# A minibinder against a lupin FAS1 domain protein

The target is a FAS1 domain-containing protein from yellow lupin, *Lupinus luteus*.

Target sequence: MKNQASGVIGDFNKAQQDAGITIFVPRDAAFARLPQSLKIQSLPADKKALVIEYHAIHSYYGADILKILVNPFEPTLATEVTNATSFRFSIAQFKGYVVIHTGIGKRSVVMETIYDRKPLAIYSVSDVLLPRDIFQ

Its binding site spans helices, strands and loops, mixing nonpolar side chains with charged groups. An 84-residue minibinder meets this surface mainly through its second and third helices.

Starting binder sequence: MKKVKVKVSKDFSLEVPEKYEEKQKKITKILKSSGESDIVSFLREVFKFIAELFSDDDSELFALAAIAAIMIVYNAKEKEEKKK

Computed backbone of the complex, before any changes:
């Protein structure tokens, strides 16, 4: 059952994708809430690069597309340098908000549009996106 | 926090916290000296560089990454315009 729902939603999202980049930037308050064990600066440089890449998608999602995007296994730039099944996250809508869930911590809410000019979109998010692949 | 303007192109500047100015100058050098024309490959090169920078602040990594992404897009557009 999961695979069929994901397949249908994934096909719709693929039809909506444009070439480009979408980046999610946690707000400063999100970093202040991180426990010491989850601080990104304590990681080796290669792991830090993966966390930065985990916040970026190899597609341009302008605000109109992002508001309707549903993908339980959205690939990231970190997916591309590791393997096809890793470093993914869920994007969906909840009560009119775009939410991202990584499997660790709270769901992160897309908040402000910082930059939106094709081929680049940048949004602030309420929580740091912590990849399960590193922090589980 | 004190901010400085970093010129990205003739008609576009970004305000960045002053403490990032030296690191942003290094990123700008990579941007101007790189032969990469593929925006994604360029972003990865710069993201690796940012990850290697010493920083006391986790938010700095993502602020530098966002600024670098904007600069990369503008640099690519300037190169295309110069070819015309």
């Amino acid at each position: 059952m999961k695979n069929q729902a994901s397949g249908v939603i994934g096909d719709f999202n693929k039809a909506q994708q444009d070439a480009g980049i979408t980046i999610f930037v946690p707000r400063d308050a999100a970093f202040a809430r991180l426990p010491q064990s989850l601080k990104i600066q304590s990681l080796p440089a290669d792991k830090k690069a993966l966390v930065i890449e985990y916040h970026a998608i190899h597609s341009y999602y302008g605000a109109d597309i992002l508001k309707i995007l549903v993908n339980p296994f959205e690939p990231t730039l970190a997916t591309e340098v590791t393997n096809a099944t890793s470093f993914r996250f869920s994007i969906a809508q909840f009560k009119g908000y775009v939410v991202i869930h990584t499997g660790i911590g709270k769901r992160s809410v897309v908040m402000e549009t910082i930059y939106d000019r094709k081929p680049l979109a940048i949004y602030s998010v309420s929580d740091v996106l912590l990849p399960r692949d590193i922090f589980q | 926090m004190k901010k400085v303007k970093v010129k990205v192109s003739k008609d576009f500047s970004l305000e960045v916290p002053e403490k990032y100015e030296e690191k942003q100058k290094k990123i700008t050098k990579i941007l101007k000296s790189s032969g990469e024309s593929d925006i994604v490959s360029f972003l990865r090169e710069v993201f690796k560089f940012i990850a290697e920078l010493f920083s006391d602040d986790d938010s700095e990594l993502f602020a530098l990454a966002a600024i670098a992404a904007i600069m990369i897009v503008y640099n690519a557009k300037e190169k295309e315009e110069k070819k015309k």

All structures and binding effects described here are computed and would need testing at the bench. Each design is compared with the parent sequence, meaning the best binder so far, and mutations always refer to the binder.

## Helix 2 and the start of helix 3

The first design, Leu43Met + Glu52Asp + Ser59Asp, is expected to reduce affinity sharply and is discarded. In the parent, Leu43 lies against target Ile21, Ser59 meets target Phe31, and Glu52 grazes target Ala45. The mutant cannot be placed reliably on the target. A carboxylate beside an aromatic ring may be costly, but the mutations cannot be judged separately.

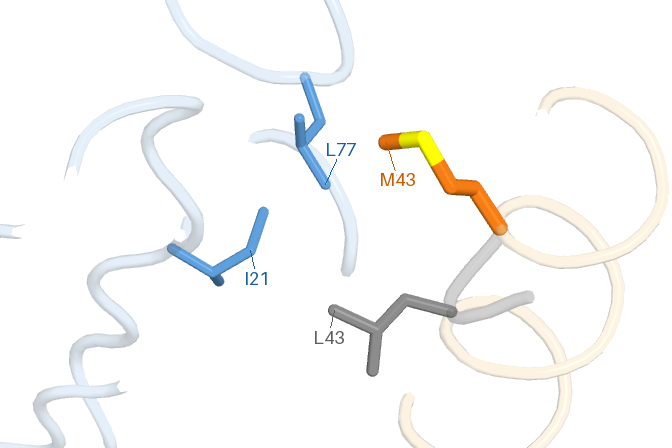
Leu43Met overlaid on the parent's pose, with the old side chain gray, the new one orange, and target Ile21 and Leu77 blue. In every panel, a dashed line is a polar contact in that particular model; the description keeps to bonds found in a majority of the models.

Leu61Val + Lys77Glu is also expected to reduce affinity greatly. On the parent's helix 3, Leu61 rests against target Gln41 and Lys77 brushes target Lys118; the mutant yields no dependable complex. Valine's shorter reach and lower helix propensity offer one possible explanation.

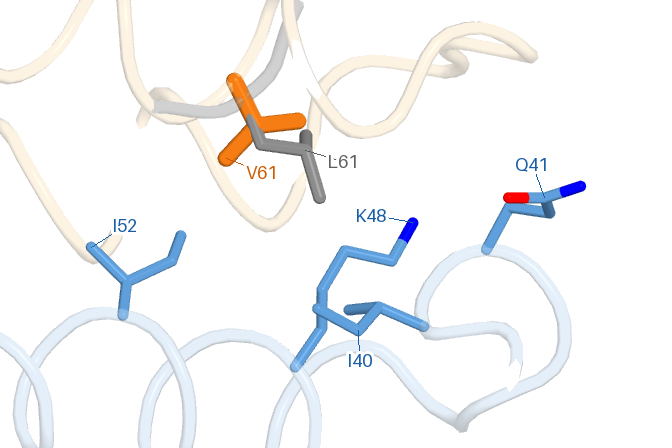
Leu61Val beside target Ile40, Gln41, Lys48 and Ile52.

With Arg44Gln + Ala51Gly, predicted affinity is essentially unchanged, so the parent stays. Arg44 on helix 2 forms a salt bridge with target Glu80 and a hydrogen bond to the backbone of target Leu77, whereas glutamine only skims them. Gly51 keeps alanine's backbone hydrogen bond to target Lys48 but loses its packing. A new contact between binder Ile50 and target Ile52 may partly compensate.

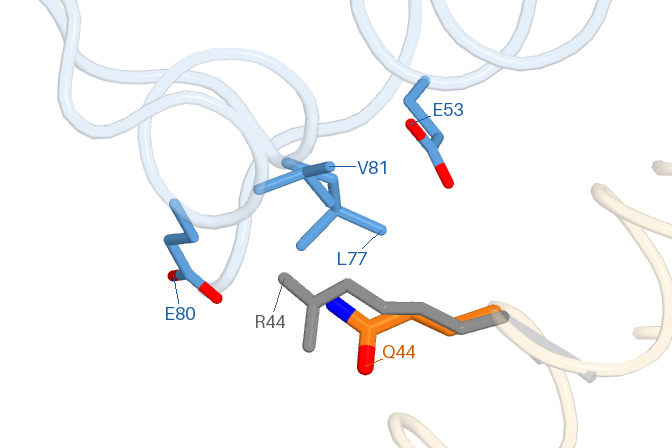
Arg44Gln with target Glu53, Leu77, Glu80 and Val81.

Ala51Asn + Asp58Gln is expected to reduce affinity severely, and no credible binding mode remains. The parent's Ala51 fits against target Lys48 and Ala49, while Asp58 hydrogen-bonds to the backbone of target Ile40 and Gln41. Larger side chains may crowd either spot, and glutamine lacks the negative charge that suits backbone NH groups.

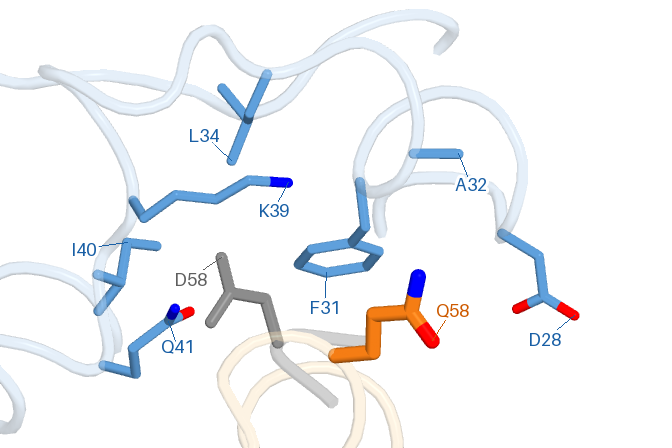
Asp58Gln near target Phe31, Ile40 and Gln41.

A large reduction in affinity is likewise expected from Glu52Ser + Phe62Trp. Glu52 is peripheral, but Phe62 on helix 3 nestles among target Pro26, Phe31, Ile40, Ile52 and His55. Tryptophan may be too bulky for this pocket, although the mutant's placement is too uncertain to show it.

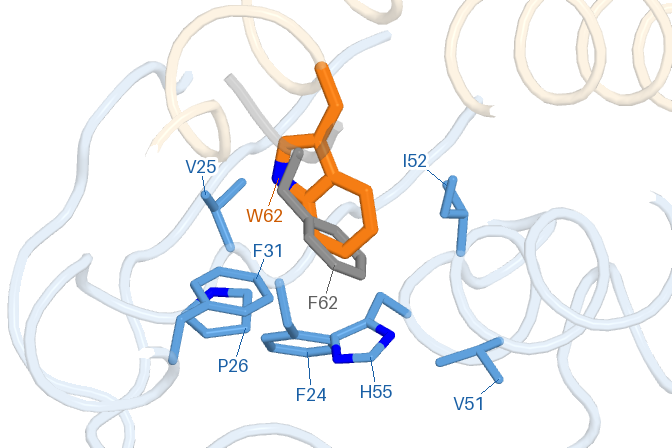
Phe62Trp among target Pro26, Phe31, Ile52 and His55.

Leu43Asn + Ala51Gly + Glu52Arg, all on helix 2, is expected to reduce affinity steeply, leaving the starting sequence as parent. No convincing complex emerges. Because Gly51 is tolerated alongside Gln44, suspicion falls on the polar asparagine replacing leucine against target Ile21, or on the charge reversal near target Ala45.

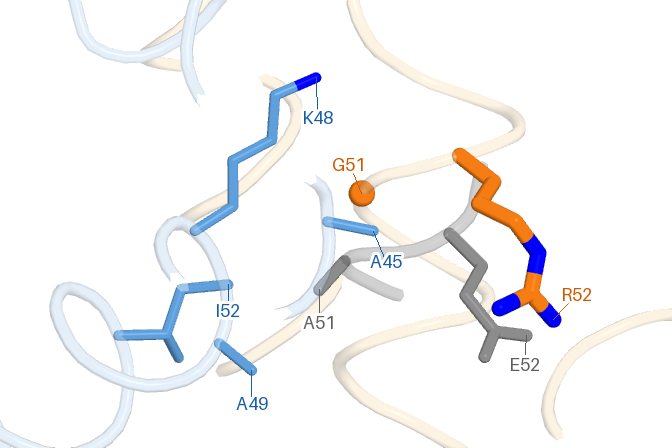
Ala51Gly and Glu52Arg with target Ala45, Lys48, Ala49 and Ile52.

## The middle of helix 2 and the following loop

Phe47Trp + Ser55Val is expected to enhance affinity and becomes the parent sequence. Trp47 retains phenylalanine's contacts with target Ile52 and Glu53 and also reaches target Ile23, Ala56 and Leu77, suggesting that this largely nonpolar patch has room for a bigger ring. In the loop, Ser55 only grazes target Gln41, whereas Val55 rests against it and adds a backbone hydrogen bond. Either mutation, or both, could supply the gain.

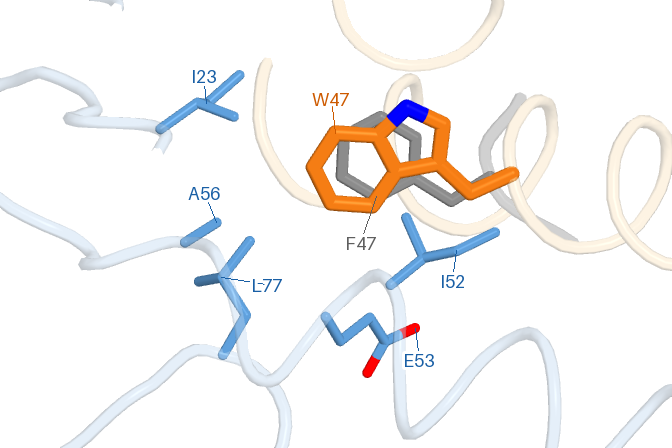
Phe47Trp among target Ile23, Ile52, Glu53, Ala56 and Leu77.

## The two ends of helix 3

Thr28Arg + Glu52Asn + Tyr74His is expected to enhance affinity further, and all three mutations are carried forward. His74 keeps tyrosine's hydrogen bond to target Tyr115 but loses the packing there and the bond to target Arg117. Position 28 stays off the interface, and position 52 stays marginal. Elsewhere, binder Val40 gains contact with target Ile21, and binder Asp57 makes a backbone hydrogen bond to target Gln41, so the benefit may be indirect.

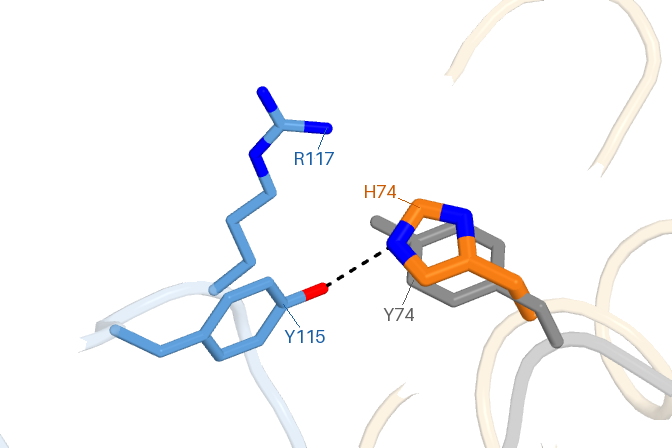
Tyr74His beside target Tyr115 and Arg117.

Asn52Tyr + Lys77Asp is expected to reduce affinity and is set aside. Tyr52 sits more fully against target Ala45, and Asp77 trades lysine's hydrogen bond to the backbone of target Lys118 for a salt bridge with target Arg117. Binder Asp58 also loses a backbone hydrogen bond to target Gln41. The new contacts may not repay these losses.

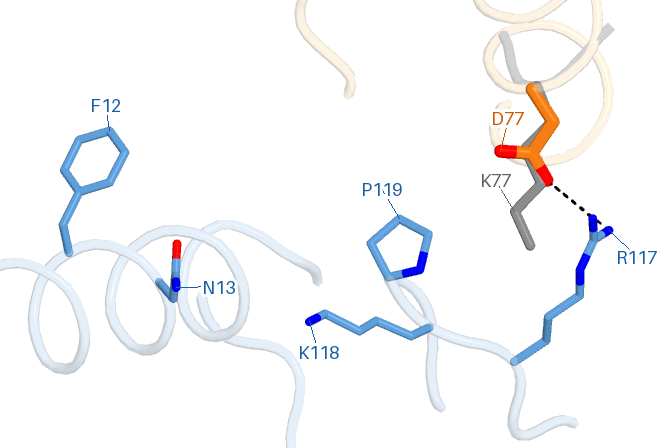
Lys77Asp near target Arg117, Lys118 and Pro119.

For Arg44Phe + Asp58Asn + Phe62Ser, the prediction is greatly reduced affinity, with no trustworthy bound structure. Phenylalanine cannot reproduce Arg44's salt bridges to target Glu53 and Glu80, asparagine removes the charge beside the backbone of target Ile40 and Gln41, and serine probably leaves the pocket around binder Phe62 unfilled. Any of these could contribute.

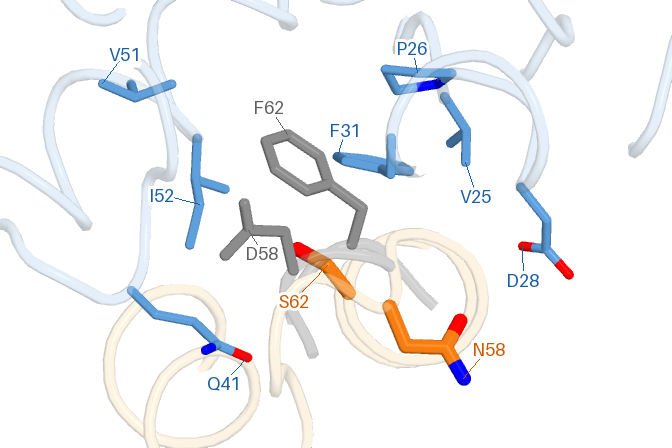
Phe62Ser and Asp58Asn overlaid on the parent's pose, near target Pro26, Phe31, Gln41 and Ile52.

## The scaffold and the interface rim

Tyr20Leu + Ile30Lys is expected to enhance affinity and becomes the new parent. Both positions lie on helix 1, without lasting target contact before or after. Binder Arg44 gains packing against target Leu77 while some hydrogen bonds elsewhere disappear, so the contacts do not explain the result.

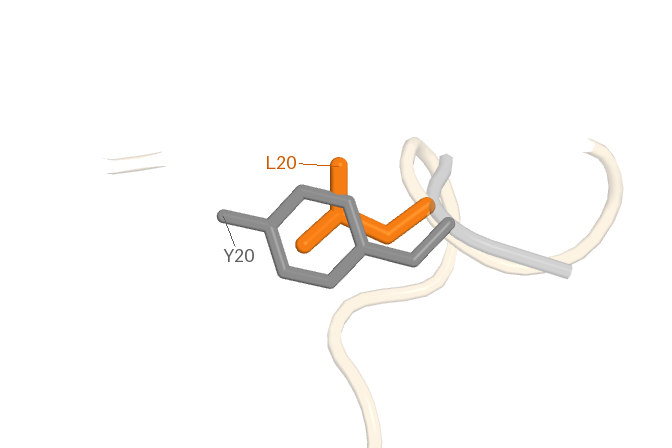
Tyr20Leu, with no target residue close enough to draw.

Enhanced affinity is also expected from Val6Ile + Ile39Leu + Ala76Leu, which is kept. On helix 2, Leu39 settles against target Ile21, which isoleucine only brushes. Positions 6 and 76 remain off the interface. Better nonpolar packing at position 39 is a plausible cause, though no design isolates it.

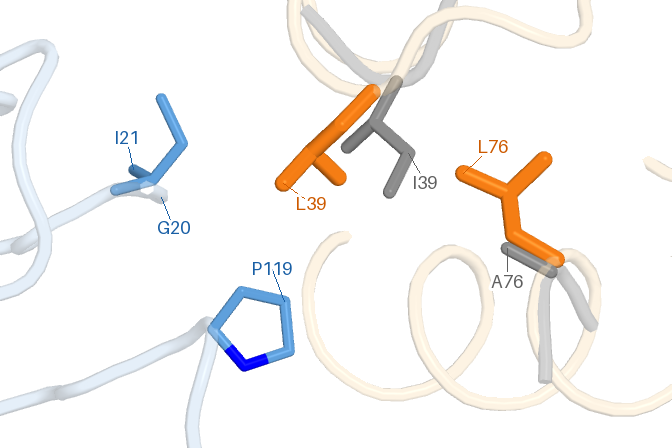
Ile39Leu and Ala76Leu with target Gly20, Ile21 and Pro119.

Val46Ala + Lys48Arg + Ile50Val leaves predicted affinity about the same and is not adopted. Of these helix 2 residues, only Lys48 grazes the target, at Ala49, and none of the replacements makes a persistent contact. That may explain their tolerance.

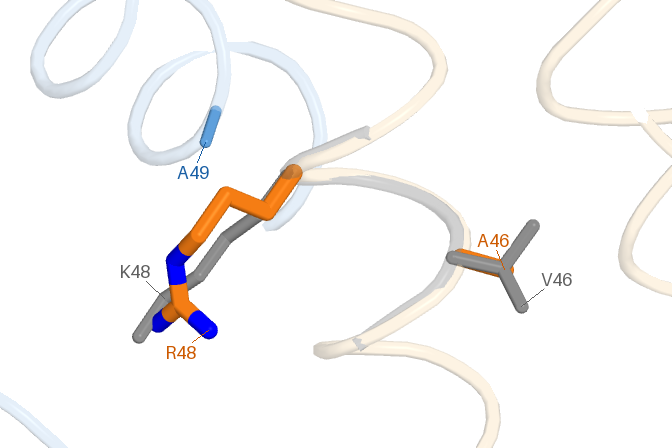
Lys48Arg and Val46Ala with target Ala49.

Lys3Tyr + Asp57Ser is expected to have little effect on affinity, so the parent stands. Position 3 on the first strand stays clear of the target, and loop residue 57 skims target Gln41 in either form. A new hydrogen bond from binder Ser59 to target Asp28 brings no evident benefit.

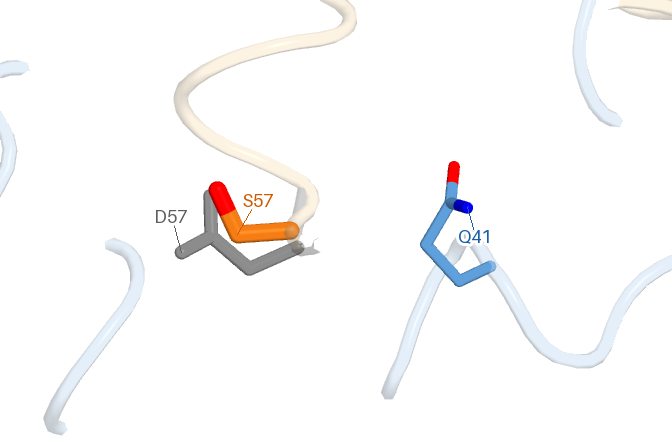
Asp57Ser beside target Gln41.

Phe12Tyr + Val40Pro is expected to reduce affinity drastically, and its binding mode is unresolved. In the parent, Phe12 on the second strand lies against target Tyr115 and Arg117, while Val40 meets target Ile21, His58 and Leu77. Proline may distort helix 2, and tyrosine's added hydroxyl may also fit poorly.

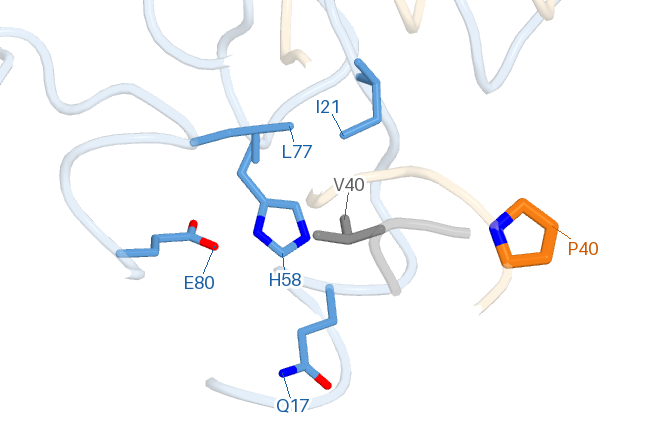
Val40Pro overlaid on the parent's pose, near target Ile21, His58 and Leu77.

No appreciable change in affinity is expected from Val8Ile + Lys84Gln, and the parent is retained. These positions, on the first strand and at the C-terminus, do not engage the target with either side chain.

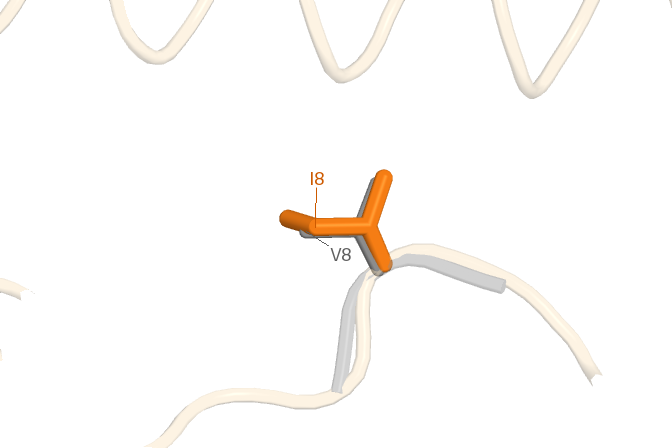
Val8Ile, with no target residue near enough to show.

## The whole interface

The best design carries Val6Ile + Tyr20Leu + Thr28Arg + Ile30Lys + Ile39Leu + Phe47Trp + Glu52Asn + Ser55Val + Tyr74His + Ala76Leu. Together, these mutations are expected to enhance affinity greatly over the start, and the complex is modelled with confidence.

Final binder sequence: MKKVKIKVSKDFSLEVPEKLEEKQKKIRKKLKSSGESDLVSFLREVWKFIANLFVDDDSELFALAAIAAIMIVHNLKEKEEKKK

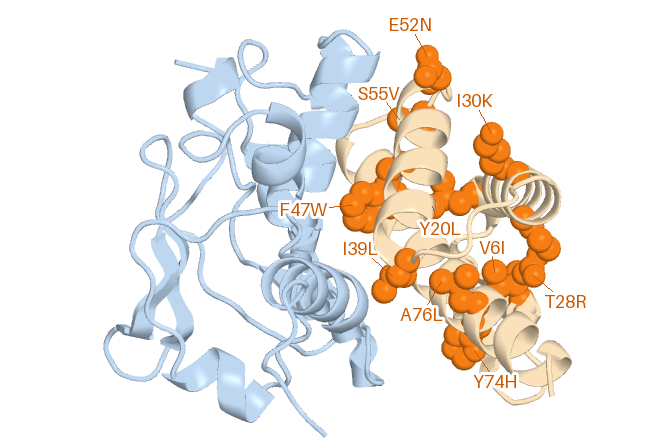
The final complex, with the target pale blue, the binder pale orange, and side chains that differ from the start as orange spheres.

The predictions favor a broad nonpolar face built around two binder aromatics: tryptophan at position 47, spanning target Ile23, Ile52 and Leu77, and phenylalanine at position 62, in the pocket lined by target Pro26, Phe31 and Ile40. Aliphatic residues at binder positions 39, 40 and 43 cover target Ile21. Binder Phe12, Ala69, Ile70 and Val73 extend the face across target Tyr115, Leu120 and Ile122.

Around this core, the favored binder has Asp58 bonding to the target backbone, Val55 against target Gln41, His74 bonding to target Tyr115, and small residues at positions 51 and 59. Binder Arg44 pairs with target Glu53 and Glu80, although glutamine is tolerated there in an early design.

The predictions argue against resizing binder Phe62, neutralizing Asp58, shortening Leu61, or introducing proline at position 40, a polar residue at 43 or an acid at 59. Each of these warnings is an inference from mutations made in combination.